The target was the MRH domain of the human cation-independent mannose-6-phosphate receptor.

Target sequence: LECKFVQKHKTYDLRLLSSLTGSWSLVHNGVSYYINLCQKIYKGPLGCSERASICRRTTTGDVQVLGLVHTQKLGVIGDKVVVTYSKGYPCGGNKTASSVIELTCTKTVGRPAFKRFDIDSCTYYFSWDSRAACAV

Starting minibinder sequence: QEYGSLSPEQQQRFLDRVEQFADEVDSGQLSESDFDAFQEASQQPLAEQAETDPAAGRLLERARRLFRRVRRRIRRRAQ

A model of the two together, with the target as the first chain:
Amino acid sequence: LECKFVQKHKTYDLRLLSSLTGSWSLVHNGVSYYINLCQKIYKGPLGCSERASICRRTTTGDVQVLGLVHTQKLGVIGDKVVVTYSKGYPCGGNKTASSVIELTCTKTVGRPAFKRFDIDSCTYYFSWDSRAACAV
Amino acid sequence: QEYGSLSPEQQQRFLDRVEQFADEVDSGQLSESDFDAFQEASQQPLAEQAETDPAAGRLLERARRLFRRVRRRIRRRAQ
């Protein structure tokens, strides 16, 4: 899947964060999140769709898809590289889960962190201070 | 299952990416510091997987040797 893009005459390359063998993981309030960019999650928990780019495992062990690889959108908003995924688990009101990963250019690779959940849109926000967000 | 062993195809794709990035440094498309960042980003997930997957452990060892060889090549050309 596309992992480089050009916007406003700057080139961005997210391949540093695209795992070919696994995923990035984090824990927030006992919930485990698994994220990959430009690729599906490899070696994710049972119940994570093989088309999923983001999944979580709840404290009760339920596994929920937070976005599918093929729905990926890449862009820059303000000073941040923004990656979005959608068509996740059904969360009521004819909504499906979506994810937004907001990356800020720093000197290190970093790790993703949970930012917030927006209940009205069923959208999970993550932040990632990473060298990958720097224009090349 | 929550896991599976790394397939030979996944292992080869990873090693191919290392060589691809090394070639991009050699051609000036990537900086040496970009390659250092790639090495850091790639080793962390493999180290985590190696705790439960011997194939990931072996790939990490192979990758470390490949990174060392490539880095020597890159620095020799920069002289």
């Amino acid at each position: 899947l596309e992992c480089k893009f050009v916007q406003k005459h700057k080139t961005y390359d997210l391949r540093l964060l695209s795992s070919l063998t696994g995923s990035w993981s984090l824990v927030h309030n006992g919930v485990s999140y698994y994220i990959n960019l430009c690729q599906k999650i490899y070696k994710g928990p049972l119940g994570c769709s093989e088309r999923a780019s983001i999944c979580r495992r709840t404290t009760t062990g339920d596994v929920q898809v937070l976005g599918l690889v093929h729905t990926q959108k890449l862009g820059v908003i303000g000073d941040k590289v923004v990656v979005t995924y959608s068509k996740g688990y059904p969360c009521g009101g004819n909504k499906t889960a979506s994810s937004v990963i907001e990356l800020t250019c720093t000197k290190t690779v970093g790790r993703p962190a949970f930012k917030r959940f927006d209940i009205d849109s069923c959208t999970y926000y993550f932040s990632w201070d990473s060298r990958a967000a720097c224009a090349v | 299952q929550e896991y599976g062993s790394l397939s030979p195809e996944q292992q080869q794709r990873f090693l191919d990416r290392v060589e691809q990035f090394a070639d991009e440094v050699d051609s000036g498309q990537l900086s040496e510091s970009d390659f250092d960042a790639f090495q850091e980003a790639s080793q962390q997930p493999l180290a985590e997987q190696a705790e439960t997957d011997p194939a990931a452990g072996r790939l990490l060892e192979r990758a470390r040797r490949l990174f060392r060889r490539v880095r020597r090549r890159i620095r020799r050309r920069a002289q």

All structures and binding outcomes here came from computed predictions, not measurements.

In trial 1, swapping E to D at position 24 into the starting design, the first template, impaired predicted binding. On the binder's first helix, E24 had formed a salt bridge with target R15. D24 kept the bridge but lay close to target D13, so repulsion between like charges may have been the cost. The template kept E24.

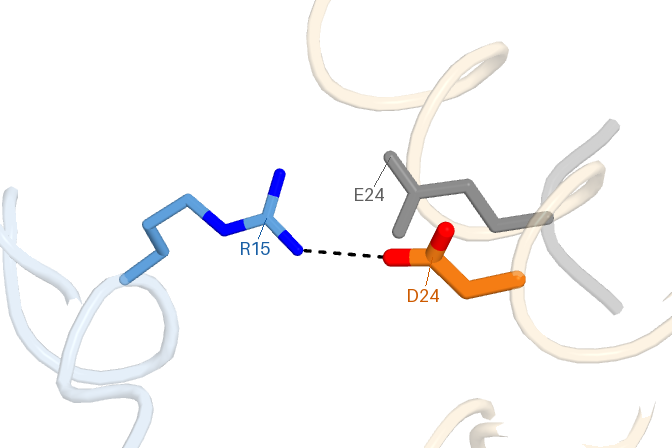
E to D at position 24 beside target R15, with the old side chain gray, the new one orange and the target blue. The close-ups each come from a single predicted structure, whose polar contacts are dashed; some don't hold up in repeat predictions, and the text doesn't count them.

Trial 2 combined E to L at position 2, G to W at 4, D to L at 34 and A to L at 41, and was flagged for a large predicted affinity loss. On the second helix, D34 had paired with target R131, and A41 had nestled against target L16, W24 and V109. The variant could not be placed reliably, so crowding at 41 was only one possible cause. The set was dropped.

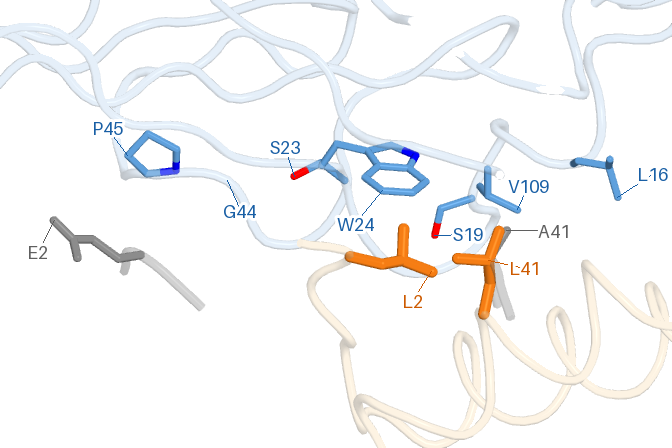
A to L at position 41 and E to L at 2, with target L16, W24, G44, P45 and V109.

Trial 3 introduced Q to Y at position 10, R to M at 13, F to Q at 21 and A to Y at 37, and the result was a steep decline in modelled binding. In the template, R13 hydrogen-bonded to target Y42, F21 rested on target R15, and A37 met target L16 and R131. No dependable bound arrangement emerged to show which disturbance mattered, and nothing was kept.

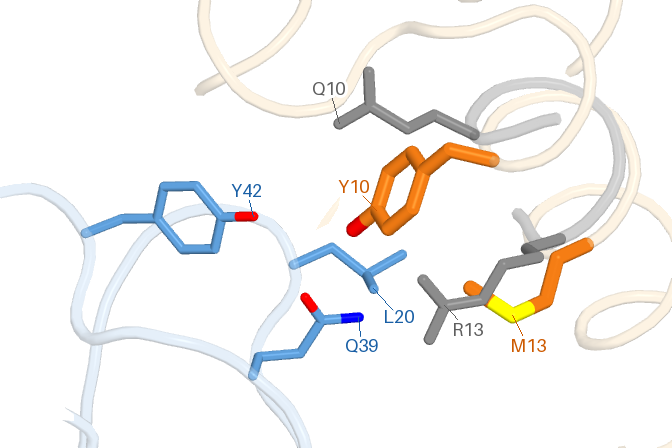
Q to Y at position 10 and R to M at 13 near target L20, Q39 and Y42, with the old binder overlaid on the new pose.

Trial 4 evaluated Y to R at position 3 with P to L at 45, which greatly helped predicted binding. In the binder's N-terminal loop, Y3 had only grazed target K43, whereas R3 lay against target L46. On the second helix, P45 had hardly reached target S23, whereas L45 met target W24. Leucine suits an aromatic surface and usually favors a helix more than proline does, though either substitution could have driven the gain. This design became the template.

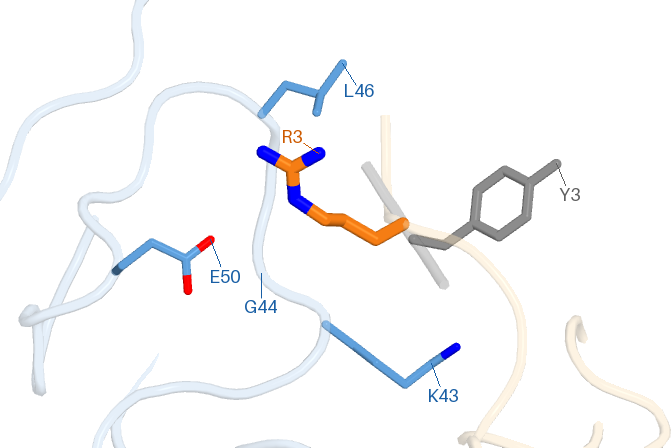
Y to R at position 3, with target K43, G44, L46 and E50.

Swapped into the new template in trial 5, F to I at position 14, D to K at 34, Q to W at 44 and L to Y at 45 severely impaired predicted binding. A positive charge replaced the acidic partner of target R131, and bulky rings replaced residues beside target W24. Repulsion and crowding were plausible, but there was no trustworthy model of the complex to check. The template stayed.

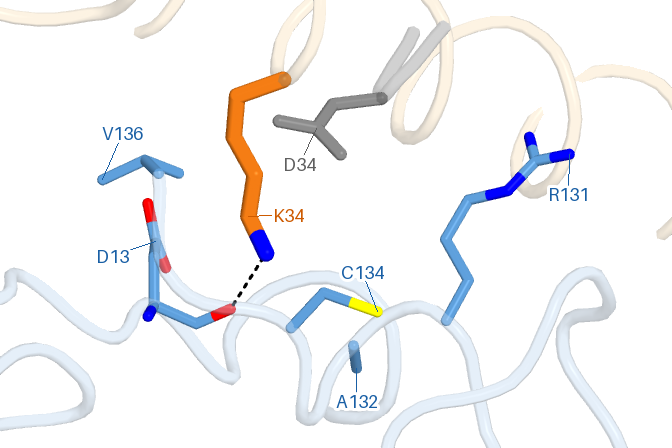
D to K at position 34, with target D13, R131, A132 and V136.

Trial 6 made Q to L at position 10, R to E at 13, A to M at 41 and Q to E at 44, and the prediction flagged a large affinity loss. Binder L10 gained contact with target Y42, E44 paired with target R111, and M41 kept alanine's partners. However, the hydrogen bonds from binder R13 to target Y42 and from binder R17 to the target S18 backbone disappeared, as did packing by binder F38 and L46. Those losses apparently outweighed the gains, and the set was discarded.

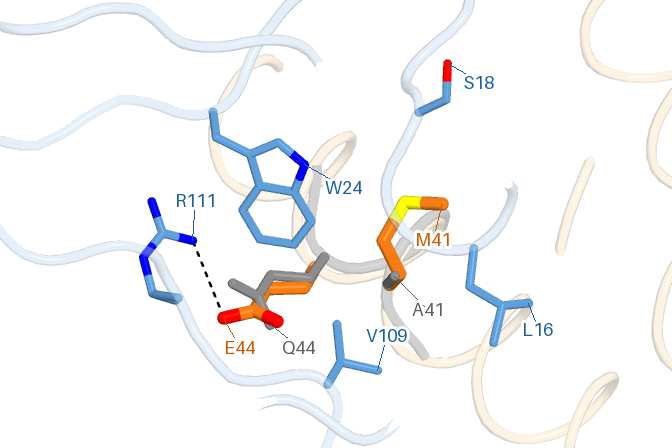
A to M at position 41 and Q to E at 44, with target L16, W24, V109 and R111.

Introducing R to Y at position 13 and Q to L at 49 in trial 7 brought a sharp decline in computed binding. Binder Y13 lost arginine's hydrogen bond to target Y42. Binder L49 touched target T21 and K43, but its nonpolar side chain could not reproduce glutamine's hydrogen bond to T21. Either polar loss may have mattered, and the template was unchanged.

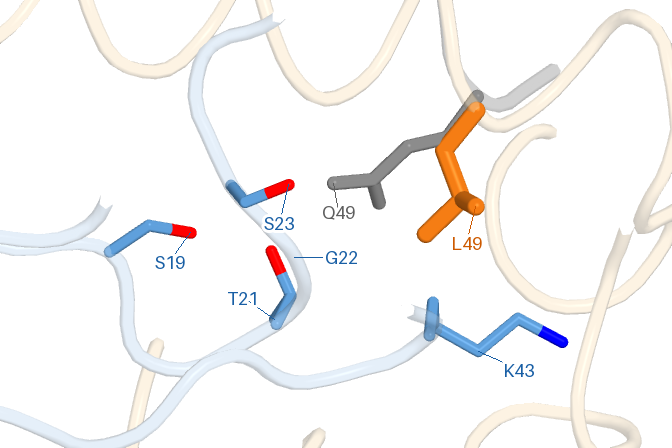
Q to L at position 49, with target S19, T21, S23 and K43.

Trial 8 evaluated A to V at position 37, which helped predicted binding. From the second helix, alanine had only brushed target L16, V109 and R131 in this template. Valine packed against L16 and R131, and nearby binder S33 gained a hydrogen bond to R131. A little extra hydrophobic bulk probably filled a gap. V37 joined the template.

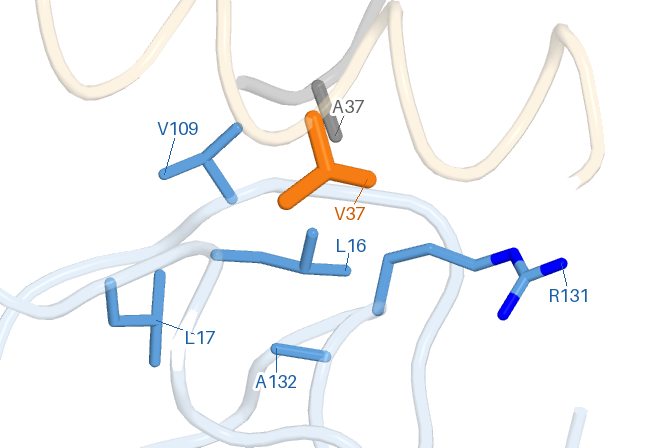
A to V at position 37, with target L16, V109, R131 and A132.

Swapped in together in trial 9, E to F at position 2, D to Q at 34, Q to I at 44 and E to R at 61 slightly boosted predicted binding. Where binder E2 had met target P45, F2 also covered target Y34 and G44. Binder Q34 gave up the salt bridge to target R131 but reached target V136, and I44 settled on target W24. Position 61, on the third helix, had no stable contact before or after. Broader nonpolar packing may have supplied the small gain, and all four were carried forward.

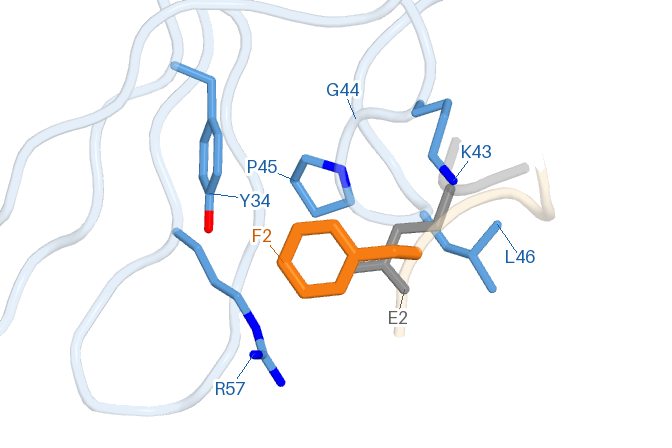
E to F at position 2, with target Y34, G44 and P45.

Trial 10, D to Q at position 36, was flagged as probably neutral for predicted affinity. Both side chains merely skimmed target R131, consistent with a peripheral site on the second helix. Binder E40 gained a salt bridge to that arginine without evident benefit, and D36 stayed.

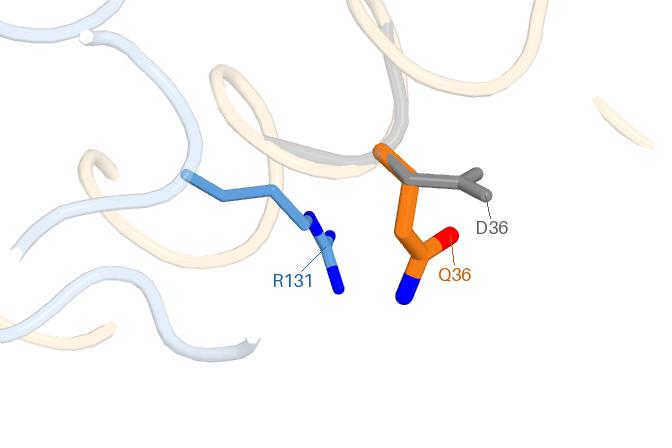
D to Q at position 36, with target R131.

Trial 11 introduced F to M at position 2, Q to Y at 10, F to H at 14 and Q to M at 34, and gave no real shift in modelled binding. The methionines preserved most of the earlier packing, Y10 reached target Y42, and H14 remained marginal. Binder R17 gained hydrogen bonds to the target backbone, while R3 lost its links to target C48 and E50. These changes may have cancelled out, and none was retained.

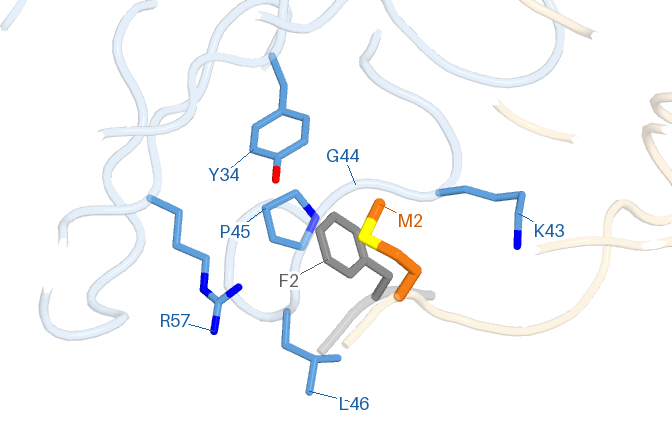
F to M at position 2, with target Y34, G44 and P45.

Trial 12 evaluated R to K at position 3, F to I at 14, E to V at 40 and A to I at 41, which badly hurt predicted binding. By then the template's R3 touched target K43, hydrogen-bonded to the backbones of target G44 and C48, and paired with target E50. Binder E40 lay on target V109, and A41 on target W24. Lysine may have disrupted that network, or isoleucine may have been too large at 41, but the variant's placement was too uncertain to tell. The template stood.

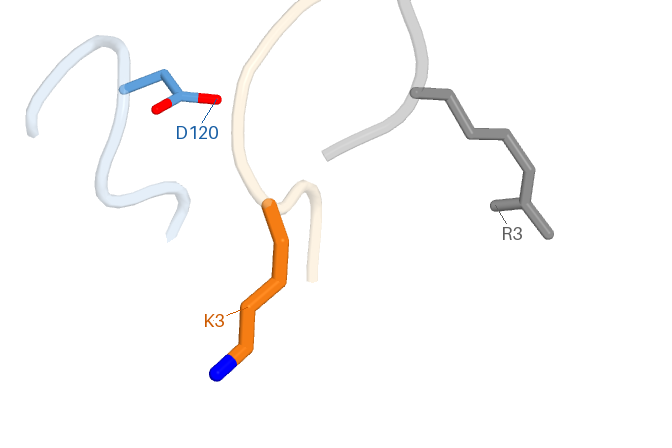
R to K at position 3 near target D120, with the old binder overlaid on the new pose.

Swapped into the template in trial 13, Q to R at position 1 did not appreciably alter predicted binding. Binder Q1 had lain against target L46 and bonded to its backbone. R1 instead hydrogen-bonded to target S25 and the backbone of target K43. The chain's tip seemed to exchange comparable contacts, and Q1 was kept.

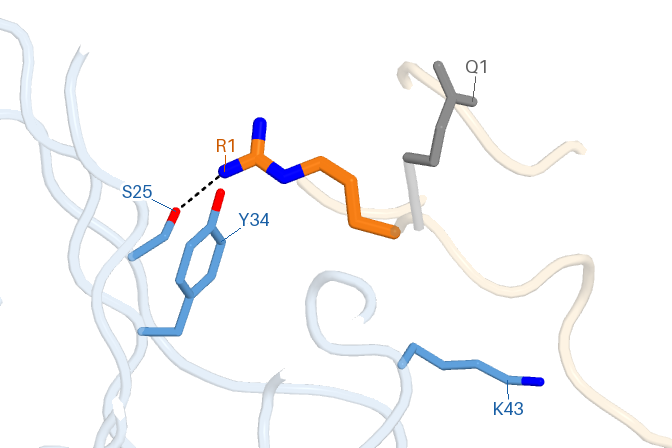
Q to R at position 1 near target S25, Y34 and K43, with the old binder overlaid on the new pose.

For I to M at position 44 in trial 14, the prediction flagged little change in affinity. Methionine kept isoleucine's contact with target W24 and extended to target V109 and R111, while the binder's N-terminal contacts rearranged. Either hydrophobic side chain seemed adequate, and I44 remained.

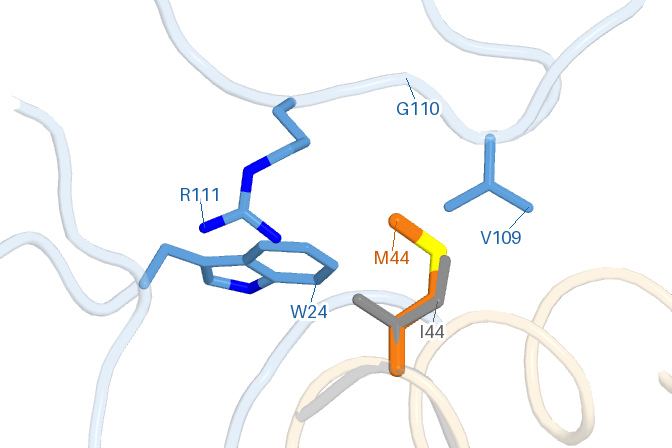
I to M at position 44, with target W24, V109 and R111.

Introducing R to Y at position 3 and S to E at 33 in trial 15 produced no clear shift in computed binding. Binder Y3 made no lasting contact, and neighboring F2 lost its packing. Binder E33 replaced serine's hydrogen bonds to target R131 with a salt bridge. Either that compensated, or the loop contributed less than its contacts suggested. Neither substitution was adopted.

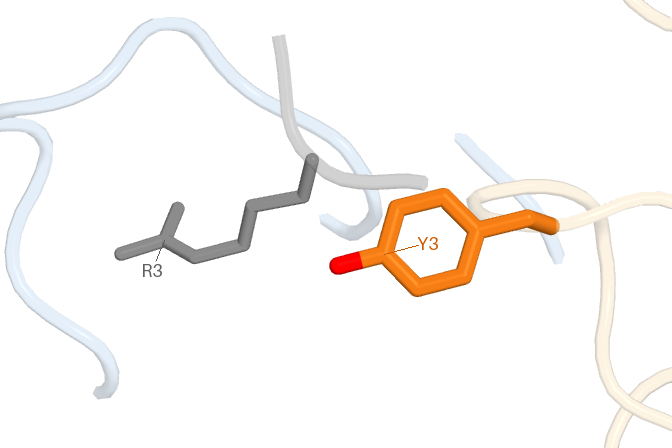
R to Y at position 3, with the old binder overlaid on the new pose and no target residue near enough to draw.

Trial 16 evaluated E to P at position 32 with S to E at 33, which neither helped nor hurt predicted binding. Position 32 held no stable contact in either form. Binder E33 again paired with target R131, and F2 again lost its packing on target Y34, G44 and P45, perhaps an even trade. The template was retained.

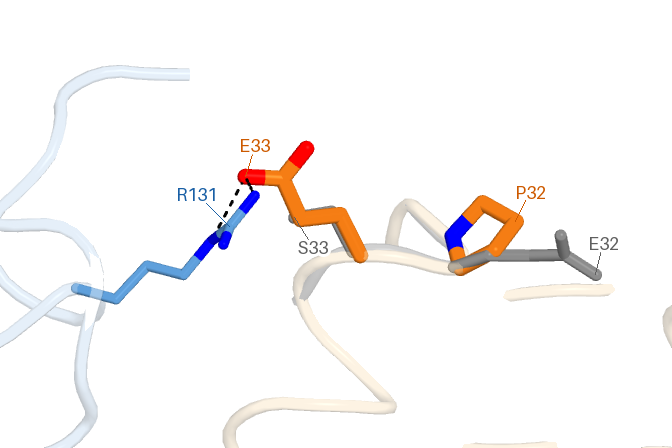
S to E at position 33 and E to P at 32, with target R131.

The best design overall came from trial 9 and was predicted to bind far better than the start. It carried E to F at position 2, Y to R at 3, D to Q at 34, A to V at 37, Q to I at 44, P to L at 45 and E to R at 61.

Final sequence: QFRGSLSPEQQQRFLDRVEQFADEVDSGQLSESQFDVFQEASQILLAEQAETDPAAGRLLRRARRLFRRVRRRIRRRAQ

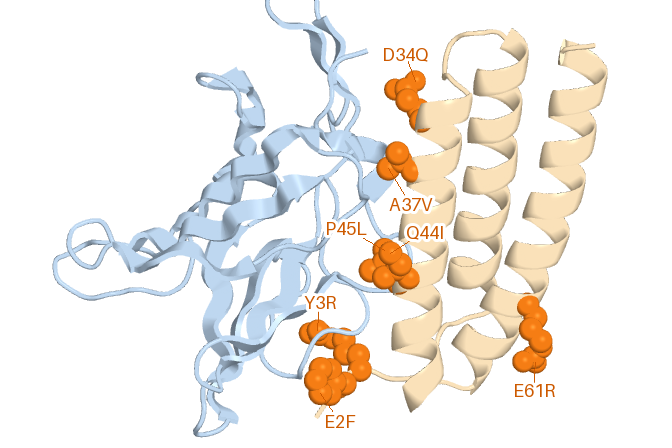
The final complex, with the target pale blue, the binder pale orange and side chains that differ from the start as orange spheres.

The predictions favored a hydrophobic face on the binder's second helix: V37 and F38 against target L16, and a small A41, isoleucine or methionine at 44, and L45 around target W24. Valine at 37 was the only gain isolated by a single substitution, while the largest came from R3 and L45 together. Polar contacts bordered this face, with binder E24 paired to target R15, E48 to target R111, Q49 hydrogen-bonded to target T21, and serine or glutamate at 33 engaging target R131. Binder F2 and R3 reached the target loop around G44, although replacements there were sometimes tolerated.

The predictions disfavored shortening binder E24 to aspartate. They also argued for caution in enlarging A41, replacing R13 or Q49, or putting aromatic rings at 37, 44 or 45, though those substitutions were tried only in combinations and could not be blamed individually.